Substitutions in a minibinder against Blastocystis casein kinase II subunit beta

The binder covers a largely helical surface of casein kinase II subunit beta from Blastocystis, where leucine, methionine and phenylalanine side chains lie among polar ones. All structures and binding outcomes here are predictions from modeled complexes, not measurements.

Target sequence: MHSISSYSSYSYSDVDSEELSWISHFCNKDENCYMCEVDEEWIRDSFNLYGLDNECPHYKQALNRILDSDMSSSDSSSEEEVNANEIEEAAIFLYGLIHARYILTLDGLEEMMEKYVNCHFGCCSRVYCNNQNLLPVGLSDKPNVDSVKLFCPCCKEVYNPPSLFADIDGAFFGTTFPHMFLLQYPNFLSSPSQKYQPTIFGFQIHESSPYYVRPEKKKKKDSKKDRDPTIRSV

Starting binder, an 85-residue minibinder: MPIYAELFQILLAGGPDARRLAAELIERHRDQLTPEMQEGLKEVARQKLETRRNNPGMTIQEFAAEFVELVEEAIRRDEEARRAS

The predicted pose of the binder on its target:
Amino acid sequence: MHSISSYSSYSYSDVDSEELSWISHFCNKDENCYMCEVDEEWIRDSFNLYGLDNECPHYKQALNRILDSDMSSSDSSSEEEVNANEIEEAAIFLYGLIHARYILTLDGLEEMMEKYVNCHFGCCSRVYCNNQNLLPVGLSDKPNVDSVKLFCPCCKEVYNPPSLFADIDGAFFGTTFPHMFLLQYPNFLSSPSQKYQPTIFGFQIHESSPYYVRPEKKKKKDSKKDRDPTIRSV
Amino acid sequence: MPIYAELFQILLAGGPDARRLAAELIERHRDQLTPEMQEGLKEVARQKLETRRNNPGMTIQEFAAEFVELVEEAIRRDEEARRAS
């Protein structure tokens, strides 16, 4: 007998949502729209998960949860409730670490590219970036160090995400993702049309001021085959 | 240019065919790559396969960071060669 709760609003008529994988269900939540759906066959290859059993509490149970694997339902009721919440948290954590590895693959980059062109990560608020779409990035590959940030391929700056996404662990994307993405899809790399020039009473600020912004119009210009040297700062 | 993720995937997987597969991939893209870039990517492949062999415990994230660093160095050398000509 399937162990799905009988009080679900999806009772009998939700056969399609019962067939919806944990991964699809997780990624379809609004607060998880930064995350792409990792291919289940990729997860089942233990080579891809090497080392994660040492980093994730309840690793086997978390992995089974992610893959909708047959879970025996005979846990004790009180331990089942506590363990079920802990297992769900562990599944989310494990999925994030899997996701960081997956998005560096060819298939993962393609899925993230689709999300990127659909502006799932938002766009840069700087005027002269002309609504450049943003890329998620971690400031550390280690979990529980910092939350996800948003990198702009135009101004090459890093921004805080909207509050809905502020609690996503940066390690779920990692430090190298935007770099790999822009190597793969260099046409998304750009430059600001100009820099804002602050003024005081309508006059430009003297160049000796700490607030002076030097114009940067001397970039070598060619048929777009030159690589922007600032991409390395990611 | 679609070569970088495919190259990364070949080098990450490793194995007895990885050197041949990387060379075939670079050859498939030769019309999209300068001679300097072709040689640069061959050198990236050689170095990463040596790293793969010598550091079996290296994480995918560490492997990717080194891959990106080496590819960007190859790109810089290619840009310098084009300016010198």

At the start, the binder's first helix lies against target residues Leu104, Thr105, Leu106, Met180, Leu183 and Gln184. Its fourth helix reaches target Arg101, Asp141, His179, Met180 and Leu183, and its third touches Phe47. Each candidate makes one substitution in the best design so far and is compared with that design.

Q: Could Met1→Gln, at the binder's N-terminus, give a tighter hold on the target?

A: No, the predicted hold is far looser. Met1 only grazes target Gln184, yet with the more polar glutamine the binder finds no reliable placement. So slight a contact does not explain the loss.

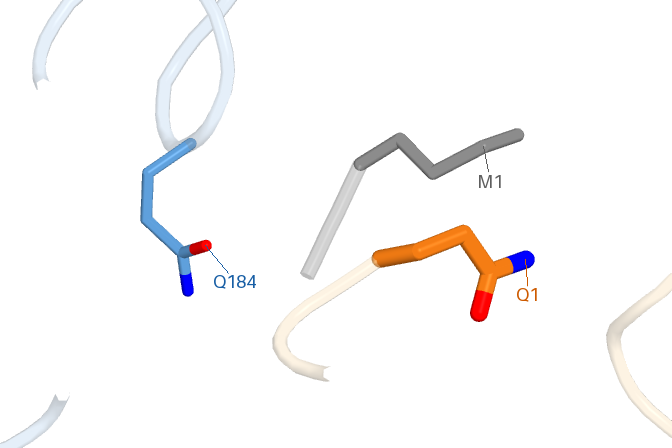
Met1→Gln beside target Gln184, with the old side chain gray, the new one orange and target residues blue. Dashes in these pictures mark polar contacts in a single prediction; some don't hold up in repeat predictions, and the text doesn't count them.

Q: How does Glu72→Arg, in the fourth helix, fare against the best design so far?

A: It fares worse in the prediction. Both side chains hydrogen-bond to target His179 and pack against it. Binder Val68 trades target His179 for Thr176, and binder Pro2 gains target Pro186. These changes offer no clear cause, though a negative charge may suit the histidine's surroundings better than a positive one.

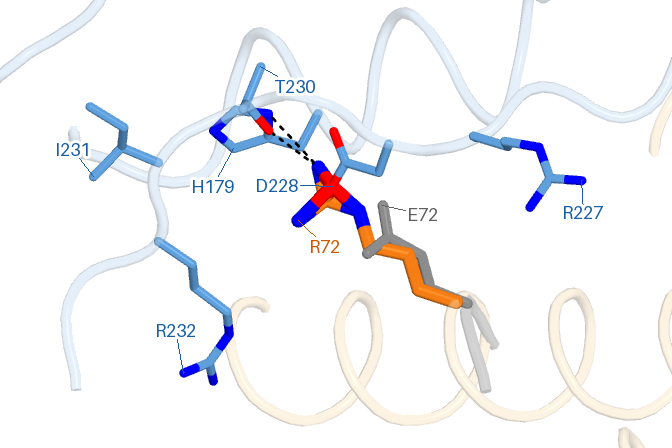
Glu72→Arg with target His179 and tail residues including Arg227, Asp228 and Arg232.

Q: Good or bad for binding: Phe8→Pro, in the first helix?

A: Very bad, as modeled. Phe8 rests on target Leu104 and Met180, while the proline candidate has no dependable pose. Proline lacks the amide hydrogen needed in mid-helix, so it probably distorts the helix as well as removing a large nonpolar contact.

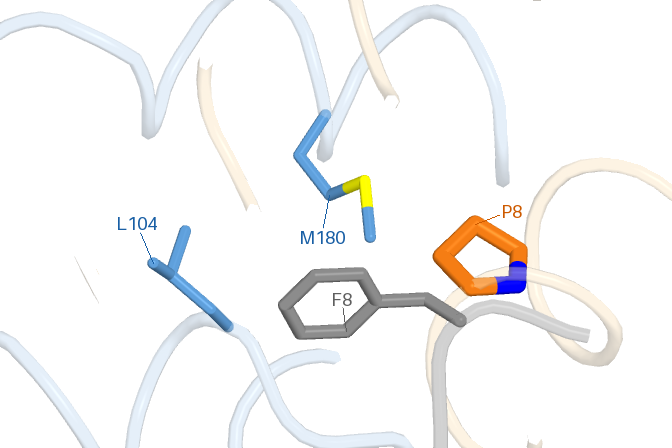
Phe8→Pro laid onto the earlier design's pose, with target Leu104 and Met180.

Q: Could Phe8→Leu tighten the binder's hold?

A: Yes, a tighter hold is predicted. Leucine keeps the contact with target Met180 and gives up Leu104. Binder Val68 gains target Thr176, while binder Glu72 stops packing against target His179. A smaller nonpolar side chain that favors helices may let the binder settle more comfortably. This candidate becomes the best design so far.

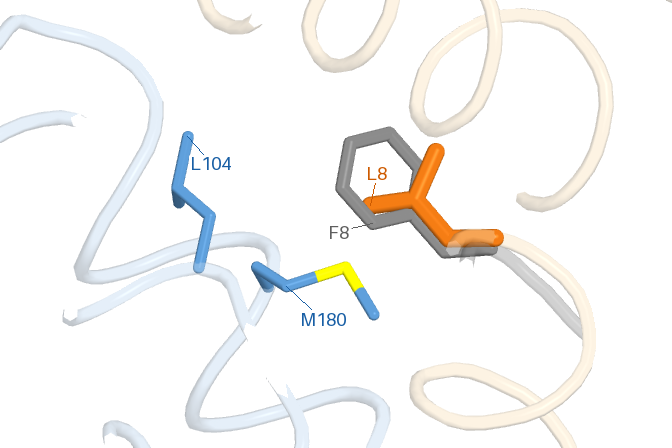
Phe8→Leu with target Leu104 and Met180.

Q: How does Tyr4→Phe, in the first helix, compare with the best design so far?

A: It is predicted to fare far worse. Tyr4 leans on target Leu183, and with phenylalanine the modeled placement becomes uncertain. Only a hydroxyl is removed, and it has no evident hydrogen-bond partner on the target, so the contacts leave the result unexplained.

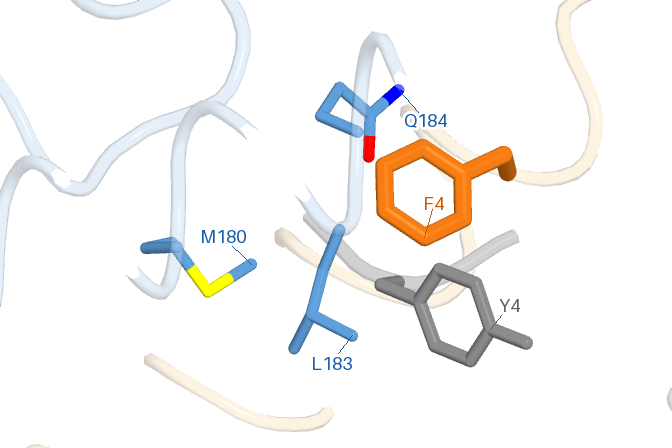
Tyr4→Phe laid onto the earlier design's pose, with target Met180, Leu183 and Gln184.

Q: Is Leu8→Val good or bad for binding?

A: Very bad, according to the prediction. Leu8 reaches target Met180, but valine yields no convincing complex. Valine is shorter and branches next to the backbone, so it may both fall short of the methionine and weaken the helix.

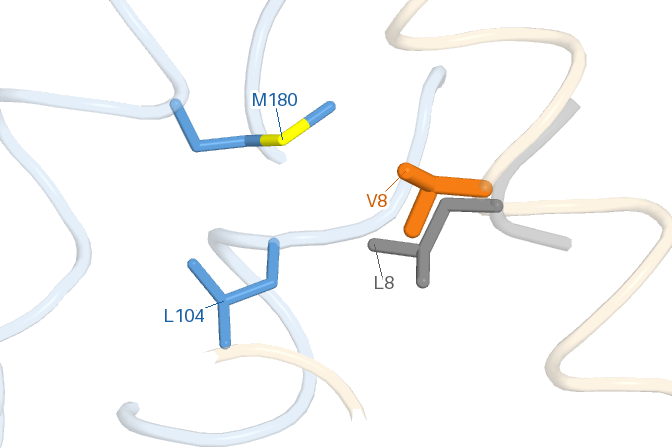
Leu8→Val laid onto the earlier design's pose, with target Leu104 and Met180.

Q: Could Thr59→Pro, in the loop before the fourth helix, strengthen the hold?

A: Yes, the computed hold is tighter. Neither residue touches the target consistently, so contacts do not account for the gain. Proline restricts the backbone and may steady the loop leading into this contact-bearing helix. Pro59 joins Leu8 in the best design so far.

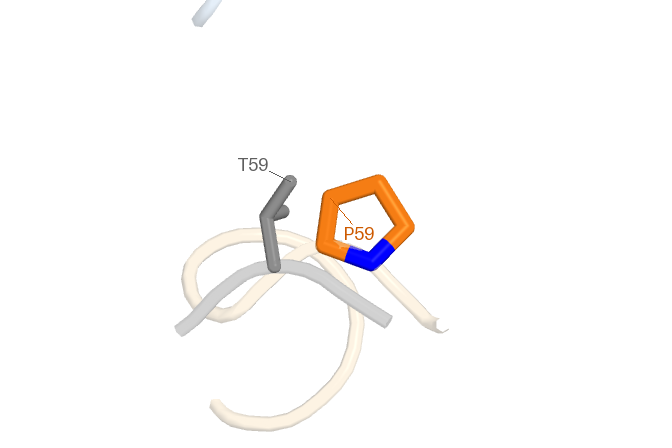
Thr59→Pro, with the old binder laid onto the new pose and no target residue close enough to draw.

Q: How does Ile60→Gln, at the start of the fourth helix, fare?

A: Far worse, as predicted. Ile60 packs against target Arg101, whereas glutamine hydrogen-bonds to target Asp141 and Thr175. The binder shifts, its Pro2 no longer packing against target Gln184 nor its Val68 against Met180. The new polar bonds seem to come at the expense of the fit elsewhere.

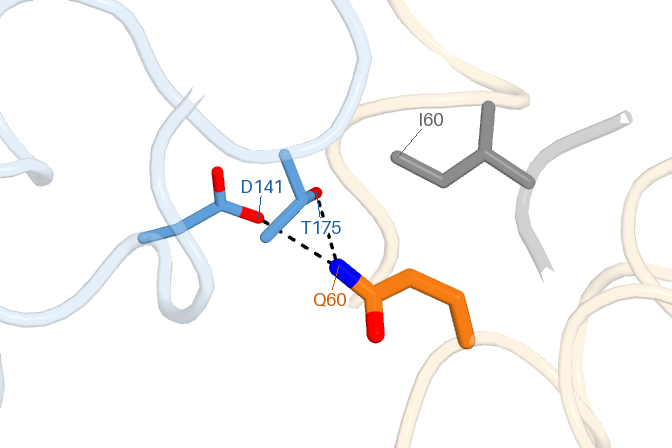
Ile60→Gln with target Asp141 and Thr175, the old binder laid onto the new pose.

Q: Good or bad for binding: Leu8→Lys?

A: The prediction is very bad. Leucine's contact with target Met180 gives way to a complex with no settled arrangement. Lysine is long enough to reach, but burying its charge beside methionine and leucine would probably be costly.

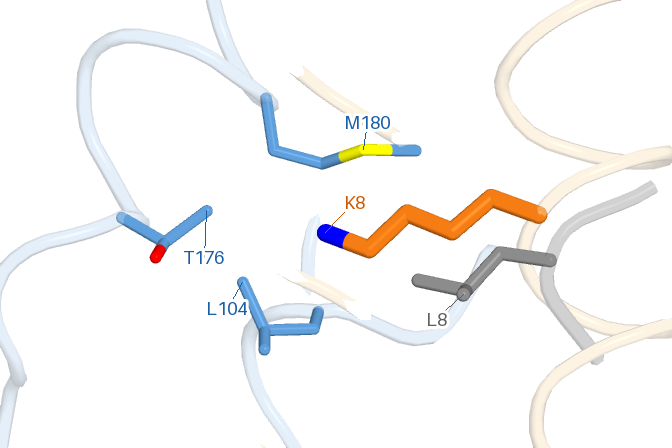
Leu8→Lys laid onto the earlier design's pose, with target Leu104, Thr176 and Met180.

Q: Could Glu73→Ile, in the fourth helix, give a tighter hold?

A: No, a much looser hold is expected. Neither residue makes a lasting contact with the target. The cause may lie within the binder, since isoleucine removes a charge and is less favorable in a helix.

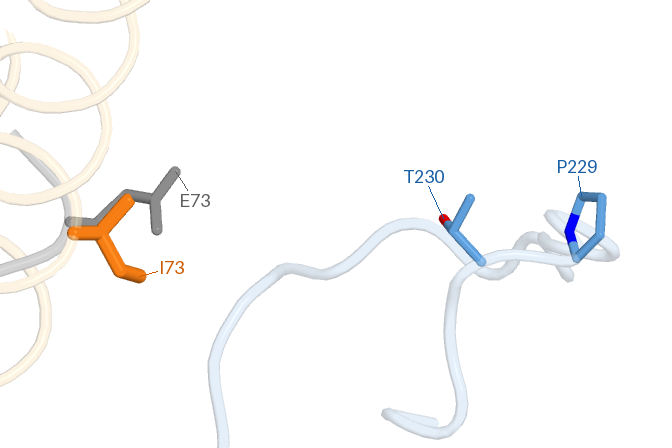
Glu73→Ile with target Pro229 and Thr230.

Q: How does Ala5→Ile, in the first helix, compare with the best design so far?

A: It fares far worse in the model. Ala5 sits against target Leu106, and its backbone hydrogen-bonds to target Gln184. With isoleucine, no trustworthy pose emerges. The helix probably approaches too closely here to admit a bulky, branched side chain.

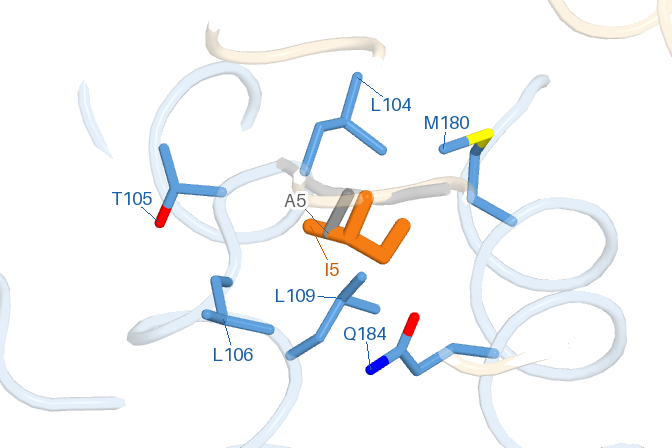
Ala5→Ile among target Leu104, Thr105, Leu106, Leu109, Met180 and Gln184.

Q: Is Leu12→Gly, in the first helix, good or bad for binding?

A: Neither, as the predicted binding is about the same. Both residues only brush target Phe47, which suggests that the leucine side chain adds little to the interface. Leu12 stays.

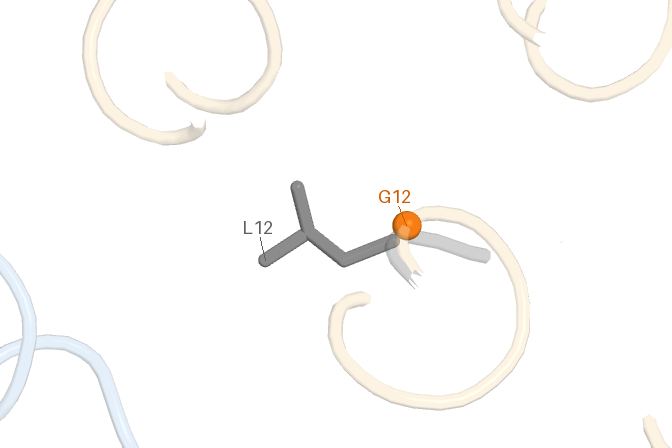
Leu12→Gly, with no target residue close enough to draw.

Q: Could Arg83→Lys, near the end of the fourth helix, tighten the hold?

A: No, the modeled hold is far looser. The positive charge is preserved and neither side chain stays in touch with the target, so the interface offers no explanation.

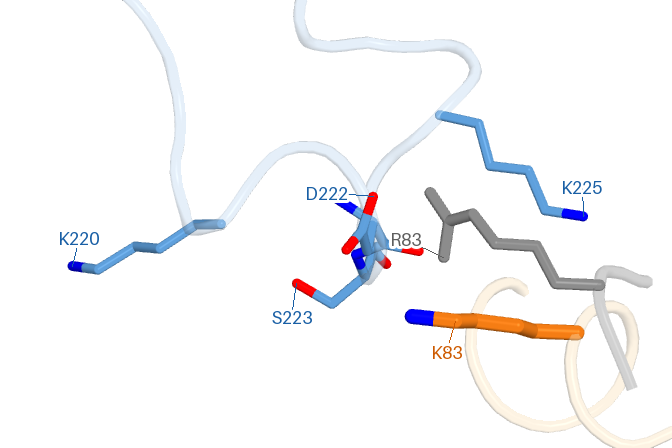
Arg83→Lys with target Lys220, Asp222, Ser223 and Lys225.

Q: How does Gln61→Tyr, early in the fourth helix, fare?

A: Far worse, by the prediction. Gln61 hydrogen-bonds to the backbone of target Ala100 and lies against target Asp141. The tyrosine candidate cannot be placed reliably. Its rigid ring probably fits poorly where a slim, flexible amide reaches the target's backbone.

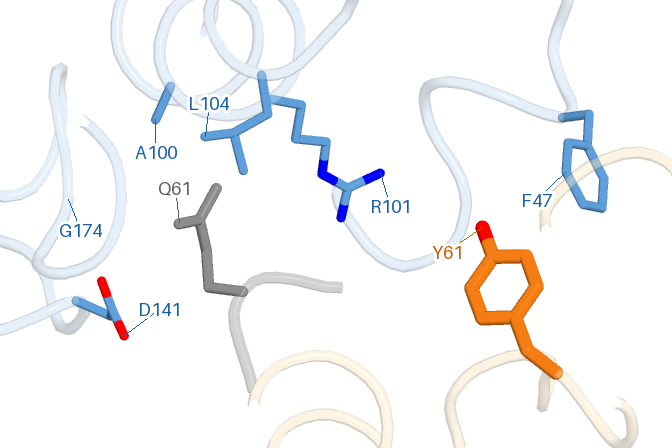
Gln61→Tyr laid onto the earlier design's pose, with target Phe47, Ala100, Arg101, Leu104, Asp141 and Gly174.

Q: Good or bad for binding: Arg83→Ile?

A: Bad, as computed, though less so than lysine. Position 83 again has no persistent target contact, and binder Glu72 even gains a hydrogen bond to target His179. The contacts do not explain the decline, and neither does charge alone, since lysine keeps it and fares worse.

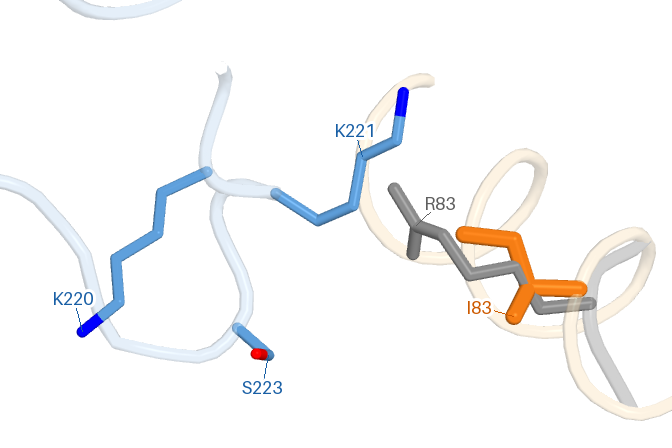
Arg83→Ile with target Lys220, Lys221 and Ser223.

Q: Could Leu8→Trp give the binder a tighter hold?

A: No, the predicted hold is much looser. Tryptophan keeps target Met180, adds packing against Leu104 and hydrogen-bonds to that leucine's backbone. Binder Val68 and Glu72 also gain contacts with target His179. However, binder Pro2 loses its backbone hydrogen bond to target Gln184. The large ring may prop the first helix out of position, which would also fit leucine's advantage over phenylalanine.

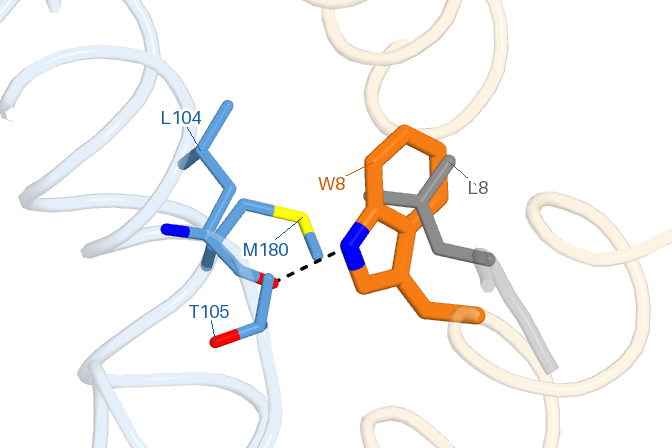
Leu8→Trp with target Leu104, Thr105 and Met180.

Q: How does Val68→Leu, in the fourth helix, compare with the best design so far?

A: It is expected to fare worse. Valine touches target Thr176, Met180 and Leu183, while leucine exchanges Leu183 for His179. Binder Glu72 gains packing and a hydrogen bond with His179, but binder Leu8 and Phe67 both lose target Met180. The longer side chain appears to crowd its neighbors off the methionine.

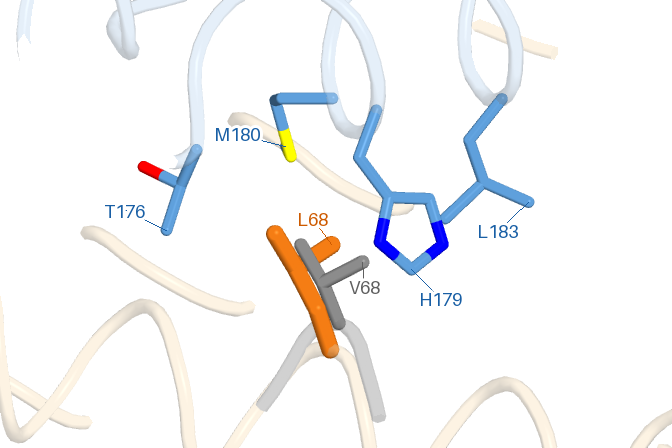
Val68→Leu with target Thr176, His179, Met180 and Leu183.

Q: Is Ile60→Pro good or bad for binding?

A: Good, in the prediction. Proline keeps isoleucine's packing against target Arg101 and adds target Tyr50. Binder Val68 gains target His179, and binder Glu72 hydrogen-bonds to it. Proline is well tolerated at the start of a helix, and its compact ring may supply nonpolar contact without the shift seen with glutamine. The substitution is kept.

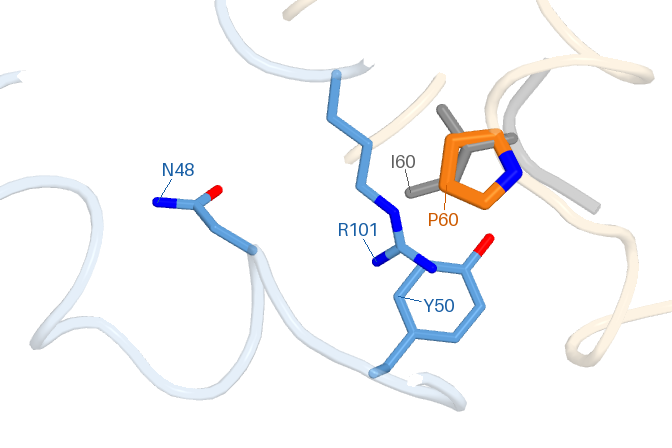
Ile60→Pro with target Asn48, Tyr50 and Arg101.

The best design overall carries Phe8→Leu, Thr59→Pro and Ile60→Pro. Its modeled interface is confident, and its predicted binding is far better than that of the starting binder.

Final binder: MPIYAELLQILLAGGPDARRLAAELIERHRDQLTPEMQEGLKEVARQKLETRRNNPGMPPQEFAAEFVELVEEAIRRDEEARRAS

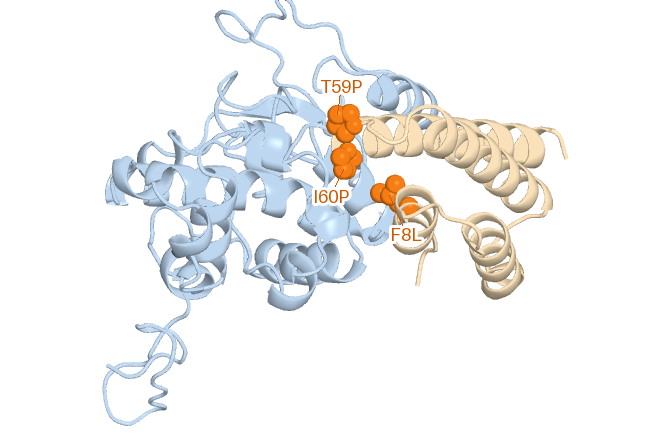
The final complex, with the target pale blue, the binder pale orange and side chains that differ from the start shown as orange spheres.

On this target, the predictions favor closely fitted nonpolar packing around Met180 and Leu183, supplied by binder Tyr4, Leu8, Phe67, Val68 and Val71. At position 8 they prefer leucine to phenylalanine, and strongly disfavor proline, valine, lysine and tryptophan. They favor tyrosine over phenylalanine at 4, valine over leucine at 68, and a small alanine at 5, where the binder's backbone approaches target Gln184.

Toward target Tyr50 and Arg101, the predictions favor proline at binder position 60, preceded by another in the loop. The preferred polar contacts are binder Gln61 with the backbone of target Ala100 and binder Glu72 with target His179. The modeled results argue against extra bulk at 5, 8, 61 and 68, and against new hydrogen bonds that come with a disturbed fit. They also favor keeping binder Met1, Glu73 and Arg83, for reasons the contacts do not reveal.